# Mutations in a minibinder against a Providencia rustigianii Tox-REase-5 protein

The binder covers a patch of phenylalanines, mostly on loops, bordered by lysines, a serine and an arginine. This surface belongs to the target, a Tox-REase-5 domain-containing protein from Providencia rustigianii, and the 67-residue minibinder meets it with its first and third helices.

Target sequence: MPCIVPHQNDITNTRTPNAYAYQARICNTQIRTVDTPTGQLKYIDEWKCTIPVPTRTTNPLVEFDGWKPDECNFIETKDNFDFAFDKDGRVKSFFSKGGKPLKQASEQNWLCEFPLKKKSYSDWHFSQKNMYLFCTEIFQSLPQIRTHHTT

Starting binder sequence: MTEQEKVVKELIELIIEILKDVPNGPQLVKDATKQLYDIMLGGYSEEEFLERVFELIEEVIDVKEKQ

In silico complex, binder last:
């Protein structure tokens, strides 16, 4: 699909290295380490859609963690979200409106539903049950987003 | 109590819990709490405020895991 192009993400200074390890495993990609005179750099390969999303002004191109061209499906991975949920599995106040994940899912759904003409889904893999259940609920109105609890 | 104040109280309690057994924990709590108040006073929209506090908590967790 010519509108889907590779994108290399610099993750050297990531605050969430375990989340990128999960991404690499689910998307079947590698985190690459490059030694330089001043230290190590780390990269992970991702994907970008060249069709601009109307609601984004400064960075209109949406990124995806993975891409399965044979299935025409995108992959998104989420890890390390349990801190946003209480002991009863209820979402805490600071995350109750869905945060960046809901915005991201809405943008991916718009791309899949309209310019990509409903031929692609975005498969979201959650390592943690509470985040999976929460996103399954709040993504109900997004027909091109599918959610999976994937340990 | 306002919704923002409830969020701030919730986050301070979370920061304390994350850092309670970490070396230099009390200072790290002070540092994180200062950053939280700076975000609160930064004039951000509700969406931007919530995104920044989410990122702050991720940073606090990272600091704990590197001990």
């Amino acid at each position: 699909m010519p509108c889907i192009v590779p994108h290399q993400n610099d993750i050297t200074n990531t605050r969430t290295p375990n989340a990128y390890a999960y991404q690499a495993r689910i998307c079947n990609t590698q985190i690459r380490t490059v030694d330089t005179p001043t230290g190590q750099l780390k990269y992970i390969d991702e994907w970008k859609c060249t069709i601009p999303v109307p609601t984004r002004t400064t960075n209109p191109l949406v990124e995806f963690d993975g891409w399965k061209p044979d299935e025409c499906n995108f992959i998104e991975t989420k890890d390390n979200f349990d801190f946003a949920f209480d002991k009863d599995g209820r979402v805490k106040s600071f995350f109750s409106k869905g945060g960046k994940p809901l915005k991201q899912a809405s943008e991916q759904n718009w791309l899949c539903e309209f310019p990509l003409k409903k031929k692609s889904y975005s498969d979201w893999h959650f390592s943690q049950k509470n985040m999976y259940l929460f996103c399954t609920e709040i993504f109900q109105s997004l027909p091109q987003i599918r959610t999976h609890h994937t340990t | 109590m306002t919704e923002q104040e409830k969020v701030v109280k919730e986050l301070i309690e979370l920061i304390i819990e994350i850092l309670k057994d970490v070396p230099n924990g009390p200072q790290l709590v002070k540092d994180a709490t200062k950053q939280l108040y700076d975000i609160m006073l930064g004039g951000y929209s509700e969406e931007e405020f919530l995104e920044r506090v989410f990122e702050l908590i991720e940073e606090v967790i990272d600091v704990k895991e590197k001990q």

The structures and all effects on binding come from a prediction model, so they are plausible estimates and not measurements. Each mutant is made from the best design so far and compared with it. Mutations are always in the binder and carry forward only where stated.

1. F54→M changes a helix 3 residue whose ring sits among target F81, F83, F94 and F95. The modelled interaction gets much weaker. The binder can no longer be placed reliably, which suggests that a flexible methionine, though hydrophobic, cannot replace a broad, flat ring in this aromatic cluster.

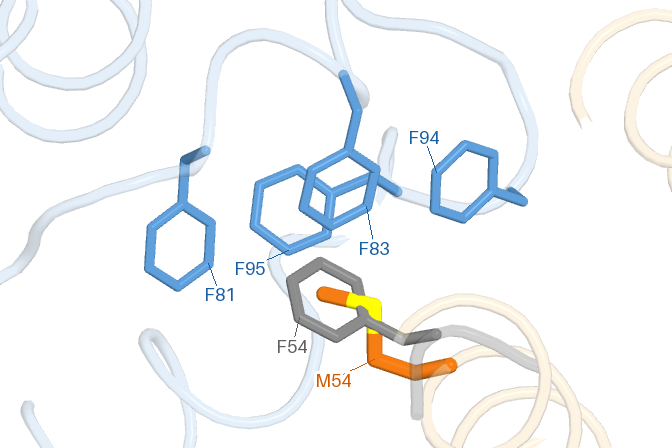
F54→M beside target F81, F83, F94 and F95, with the old side chain gray, the new one orange and target residues blue. Each close-up shows one of several predicted models, with close polar atoms joined by dashes; the description keeps to bonds found in a majority of the models.

2. In L14→D + D62→Y, the helix 1 leucine starts against target F94 and the helix 3 aspartate against target R15. The predicted interaction strengthens, and both mutations carry forward. D14 forms a salt bridge with target K92 and Y62 lies against R15, although binder E10 loses its hydrogen bond to the target S93 backbone and binder E55 its salt bridge to R15. The new charge pair, the ring against arginine, or both could be responsible.

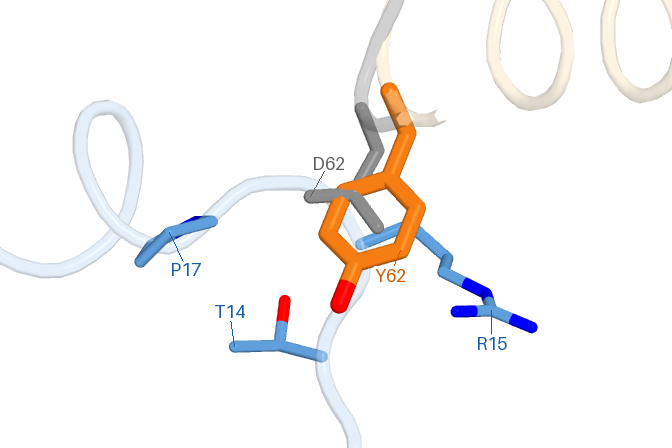
D62→Y with target T14, R15 and P17.

3. E55→Y + E59→Y replaces helix 3 glutamates that form salt bridges with target K100 and R15, respectively. The result is a weaker modelled interaction. Y55 only grazes those residues, while Y59 still rests against R15. The rings apparently do not make up for the lost charge pairs.

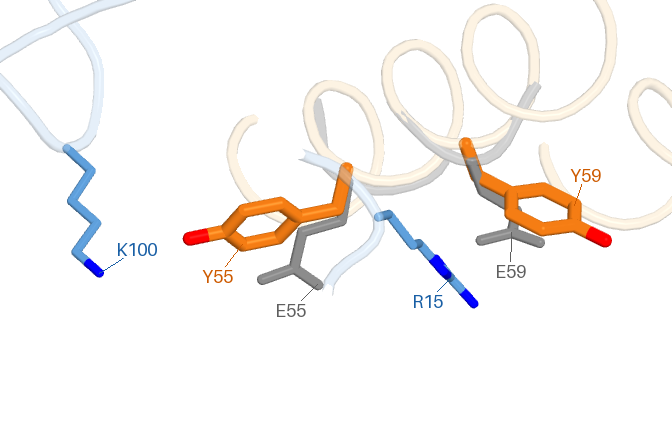
E55→Y + E59→Y with target R15 and K100.

4. V7→S + L50→H alters a helix 1 valine touching target S93 and F94 and a helix 3 leucine also touching F94. Predicted binding falls sharply, and no dependable arrangement of the complex emerges. More polar side chains probably strip away the hydrophobic cover around F94, though their separate effects are unknown.

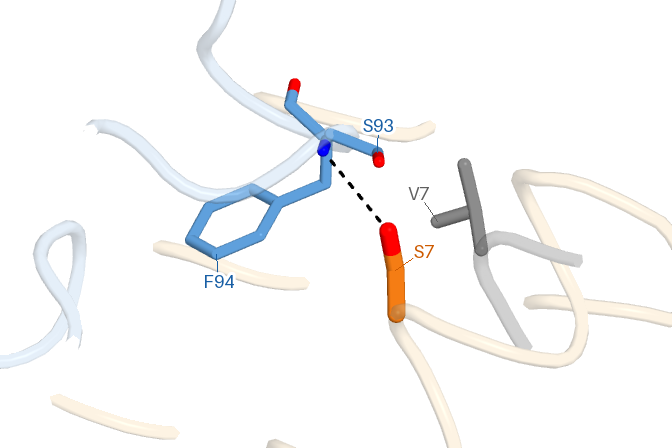
V7→S with target S93 and F94.

5. E10→G + E46→S involves a helix 1 hydrogen bond to target S93 and a helix 3 salt bridge to target K97. The modelled interaction becomes far weaker, leaving the binder's position uncertain. Neither replacement is likely to reach the old partner, and glycine may also loosen helix 1.

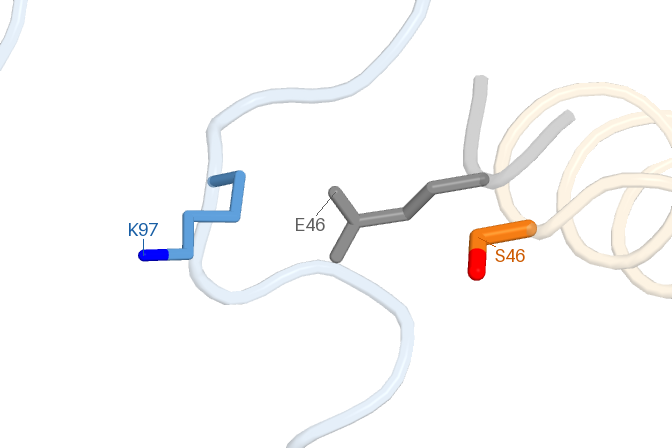
E46→S with target K97.

6. V53→A + Y62→F changes a helix 3 valine that just brushes target F94 and the tyrosine lying against target R15. This pair weakens the computed interaction. A53 makes no consistent contact, F62 stays against R15, and binder E51 gains a salt bridge to target K103. The cost could lie in the lost valine bulk or the missing hydroxyl; the contacts do not settle it.

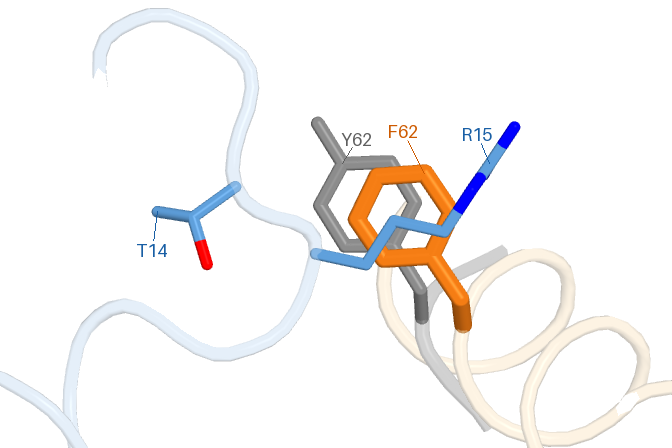
Y62→F with target T14 and R15.

7. L50→F puts an aromatic ring in place of the leucine beside target F94. The model gives a much weaker interaction. F50 still meets F94 and binder V53 now presses against it too, while binder E46 loses its close fit against target K97. The ring may crowd its neighbours in this design, but these modest shifts hardly explain so large a drop.

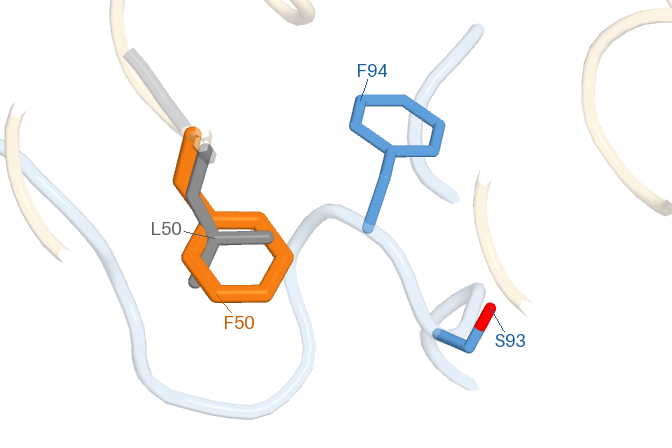
L50→F with target S93 and F94.

8. D14→K + E47→Q exchanges the acids paired with target K92 and K103, on helices 1 and 3 respectively. The predicted interaction weakens greatly, and the binder has no reliable placement. K14 would be expected to repel K92, and neutral Q47 cannot form a salt bridge, so both may contribute.

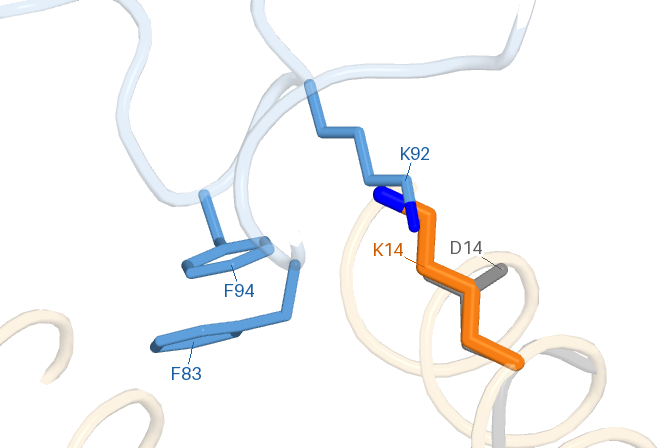
D14→K overlaid on the earlier design's pose, with target F83, K92 and F94.

9. I57→A shortens a helix 3 side chain that touches target F83 and F94. The modelled interaction gets stronger, and A57 joins D14 and Y62 in the best design so far. Alanine keeps both partners, so the contacts offer no direct explanation. It may let the helix settle more comfortably against the rings, and it generally favors a helix more than isoleucine does.

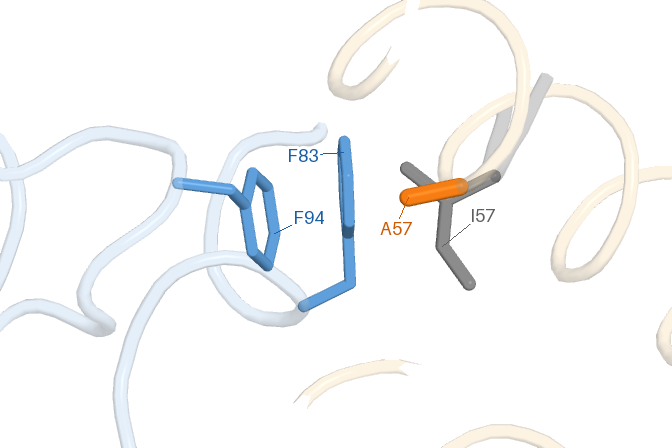
I57→A with target F83 and F94.

10. In E51→G + E59→D, both on helix 3, the first glutamate lies along target K100 and the second forms a salt bridge with target R15. Binding is predicted to weaken. G51 has no lasting contact, and D59 touches R15 without the salt bridge. Either loss, or the flexibility glycine brings to a helix, could account for this.

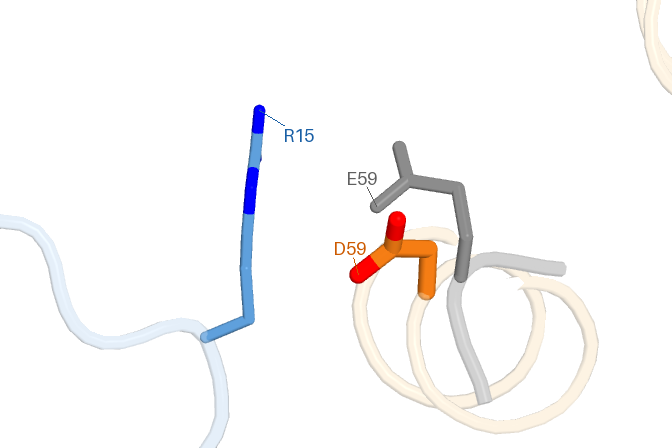
E59→D with target R15.

11. E10→D + A57→S changes the glutamate hydrogen-bonded to target S93 and the alanine against target F83 and F94. A far weaker modelled interaction follows. D10 scarcely reaches S93, while S57 remains against both rings. The shorter acid and a hydroxyl in hydrophobic surroundings are both plausible causes.

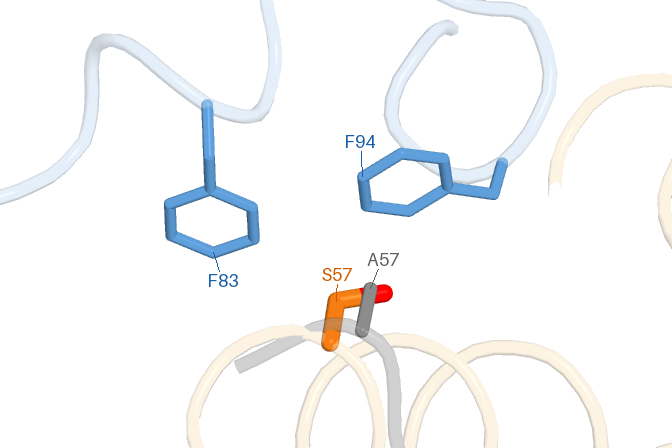
A57→S with target F83 and F94.

12. E59→D, now alone, shortens the acid paired with target R15. The computed interaction is essentially unchanged, and E59 stays. Here D59 keeps both the contact and the salt bridge, so either acid seems to serve. This points to E51→G, alone or through the combination, as the liability in mutant 10.

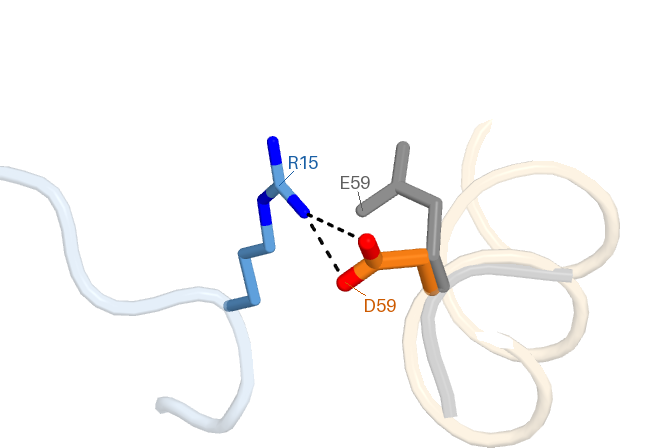
E59→D beside target R15.

13. V7→A + F54→Y trims the valine against target S93 and F94 and adds a hydroxyl to the ring within the target's phenylalanine cluster. The interaction is much weaker in the model, with no well-defined binding position. Burying a hydroxyl without a partner may be costly, but the smaller side chain at 7 could also matter.

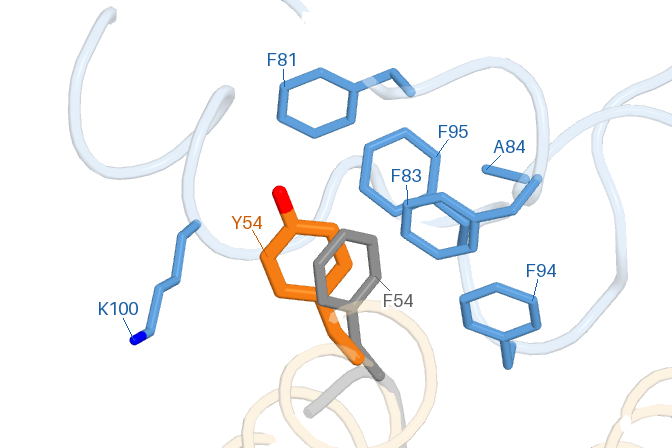
F54→Y with target F81, F83, A84, F94, F95 and K100.

14. E58→S + Y62→M replaces a helix 3 glutamate touching target T16 and F83 and the tyrosine against target R15. The modelled interaction loses strength. S58 retains only F83, while M62 touches both R15 and T16. Methionine may offer arginine a poorer surface than a ring does, or serine may cover too little of the target.

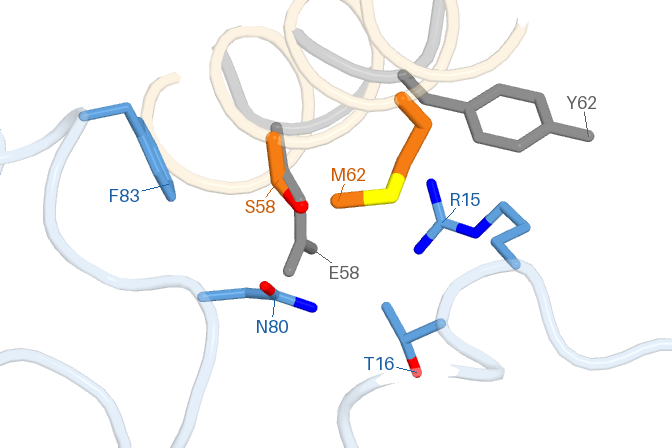
E58→S + Y62→M with target R15, T16, N80 and F83.

15. E51→G + F54→Q alters the glutamate along target K100 and the ring among target F81, F83, F94 and F95. Predicted binding is far weaker, and the model cannot settle the binder in place. A polar amide probably suits the aromatic cluster poorly, on top of any cost from glycine.

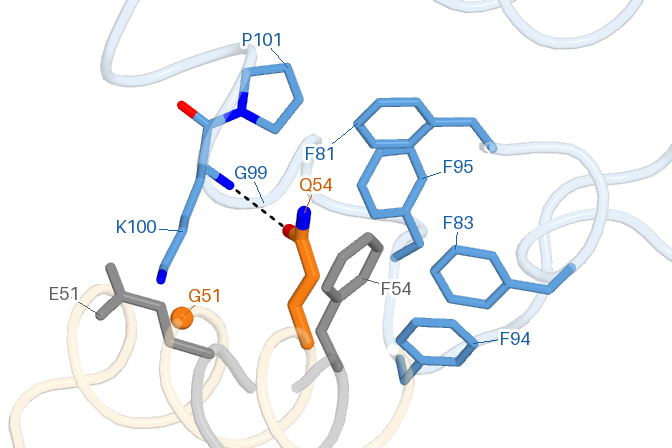
E51→G + F54→Q with target F81, F83, F94, F95 and K100.

16. E46→K + Y62→F reverses the charge paired with target K97 and removes the hydroxyl from the ring against target R15. Together they greatly weaken the modelled interaction. K46 puts a positive charge close to K97, whereas F62 keeps its contact. Repulsion is the likelier cause, although neither mutation is tested alone.

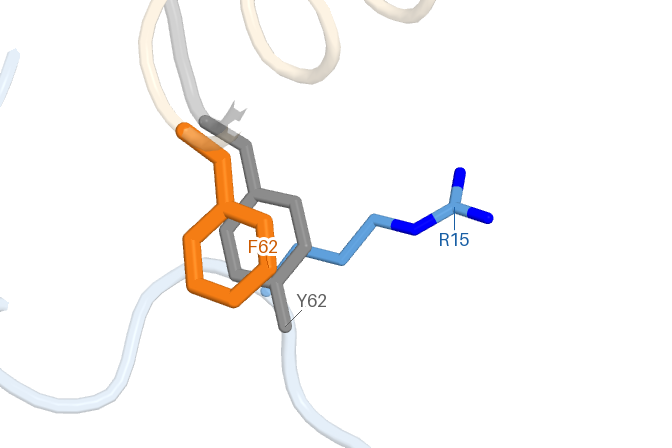
Y62→F with target R15.

17. L50→F + E55→R changes the leucine that now touches target F94 and K97 and the glutamate paired with target K100. The computed interaction comes out much weaker. F50 keeps both partners, but R55 finds no stable one. Binder E3 gains a salt bridge to K97, and binder E47 and E51 to K100, while binder E10 loses its hydrogen bond to target S93 and binder E58 its contact with target F83. Reversing the charge near K100 may shift the interface unfavorably.

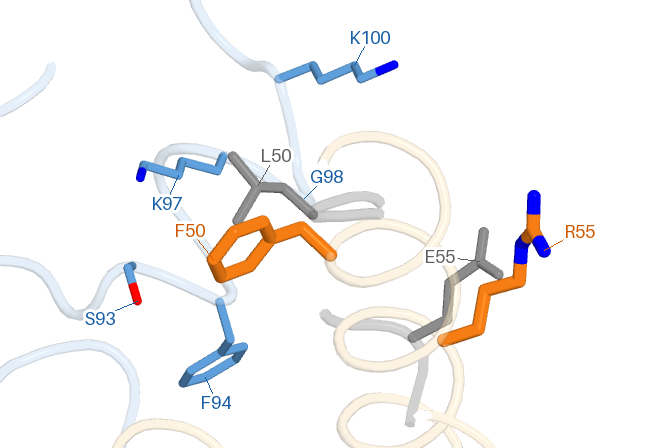
L50→F + E55→R with target S93, F94, K97, G98 and K100.

18. A57→P + Y62→F substitutes the alanine against target F83 and F94 and the tyrosine against target R15. The predicted interaction suffers a large loss of strength, and the binder's placement becomes unclear. Proline lacks the backbone hydrogen needed within a helix and probably distorts helix 3 where it crosses the aromatic patch.

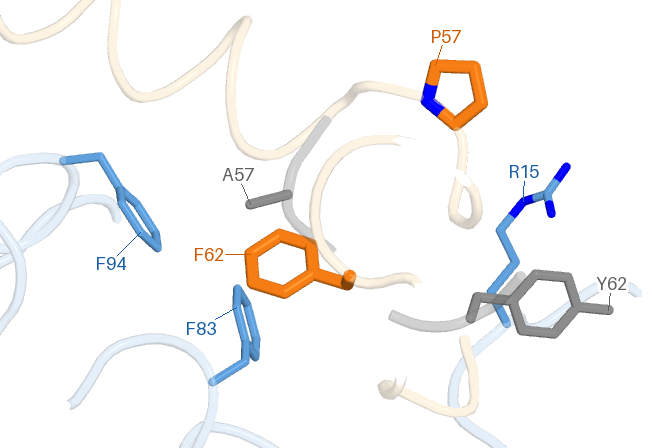
A57→P + Y62→F overlaid on the earlier design's pose, with target R15, F83 and F94.

19. L50→F + I61→V enlarges the leucine against target F94 and K97 and shortens a helix 3 isoleucine against target F83. The modelled interaction grows stronger, and both mutations are kept. F50 and V61 retain those partners and binder E3 gains a salt bridge to K97, while binder E59 fits less closely against target R15 but keeps its salt bridge. Since F50 fares badly in mutants 7 and 17, its effect seems to depend on context. Smaller residues at 57 and 61 may let the helix accommodate it, or V61 may supply the gain itself.

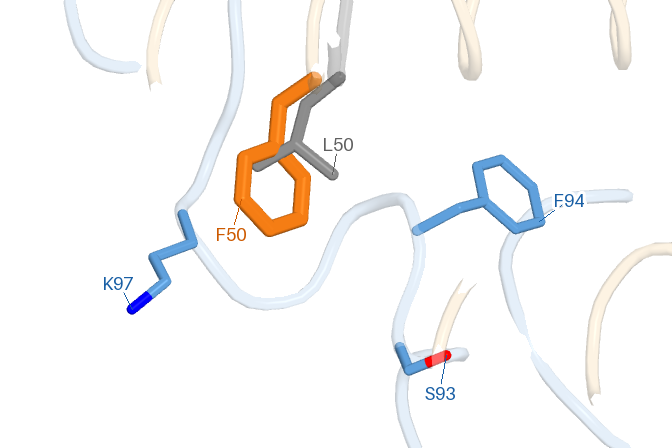
L50→F with target S93, F94 and K97.

The best design overall is mutant 19, which carries L14→D + L50→F + I57→A + I61→V + D62→Y. Its modelled interaction is much stronger than that of the starting binder, and its interface is predicted with confidence.

Final binder sequence: MTEQEKVVKELIEDIIEILKDVPNGPQLVKDATKQLYDIMLGGYSEEEFFERVFELAEEVVYVKEKQ

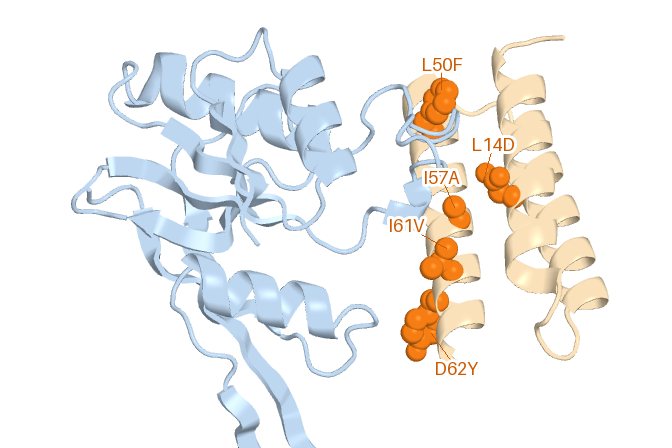
The final complex, with the target pale blue, the binder pale orange and side chains that differ from the start as orange spheres.

The predictions favor a hydrophobic centre over target F81, F83, F94 and F95. Binder F54 anchors it, with V7 and L11 covering F94 from helix 1 and a small, nonpolar alanine at 57. Positions 50 and 61 are hydrophobic and best chosen together, since phenylalanine at 50 is favored only in the design that also has A57 and V61.

Around that centre, the predictions favor binder acids facing the target's basic rim: D14 for K92, E3 and E46 for K97, E47 for K103, E51 and E55 for K100, and glutamate or aspartate at 59 for R15. Binder E10 hydrogen-bonds to target S93, E58 lies against target F83, and Y62 against target R15. Much of this evidence comes from paired mutations, so individual contributions remain uncertain. The changes to avoid, as modelled, are replacing F54, putting polar groups in the hydrophobic centre, removing or reversing the charges that face the lysines, and introducing glycine or proline into the contacting helices.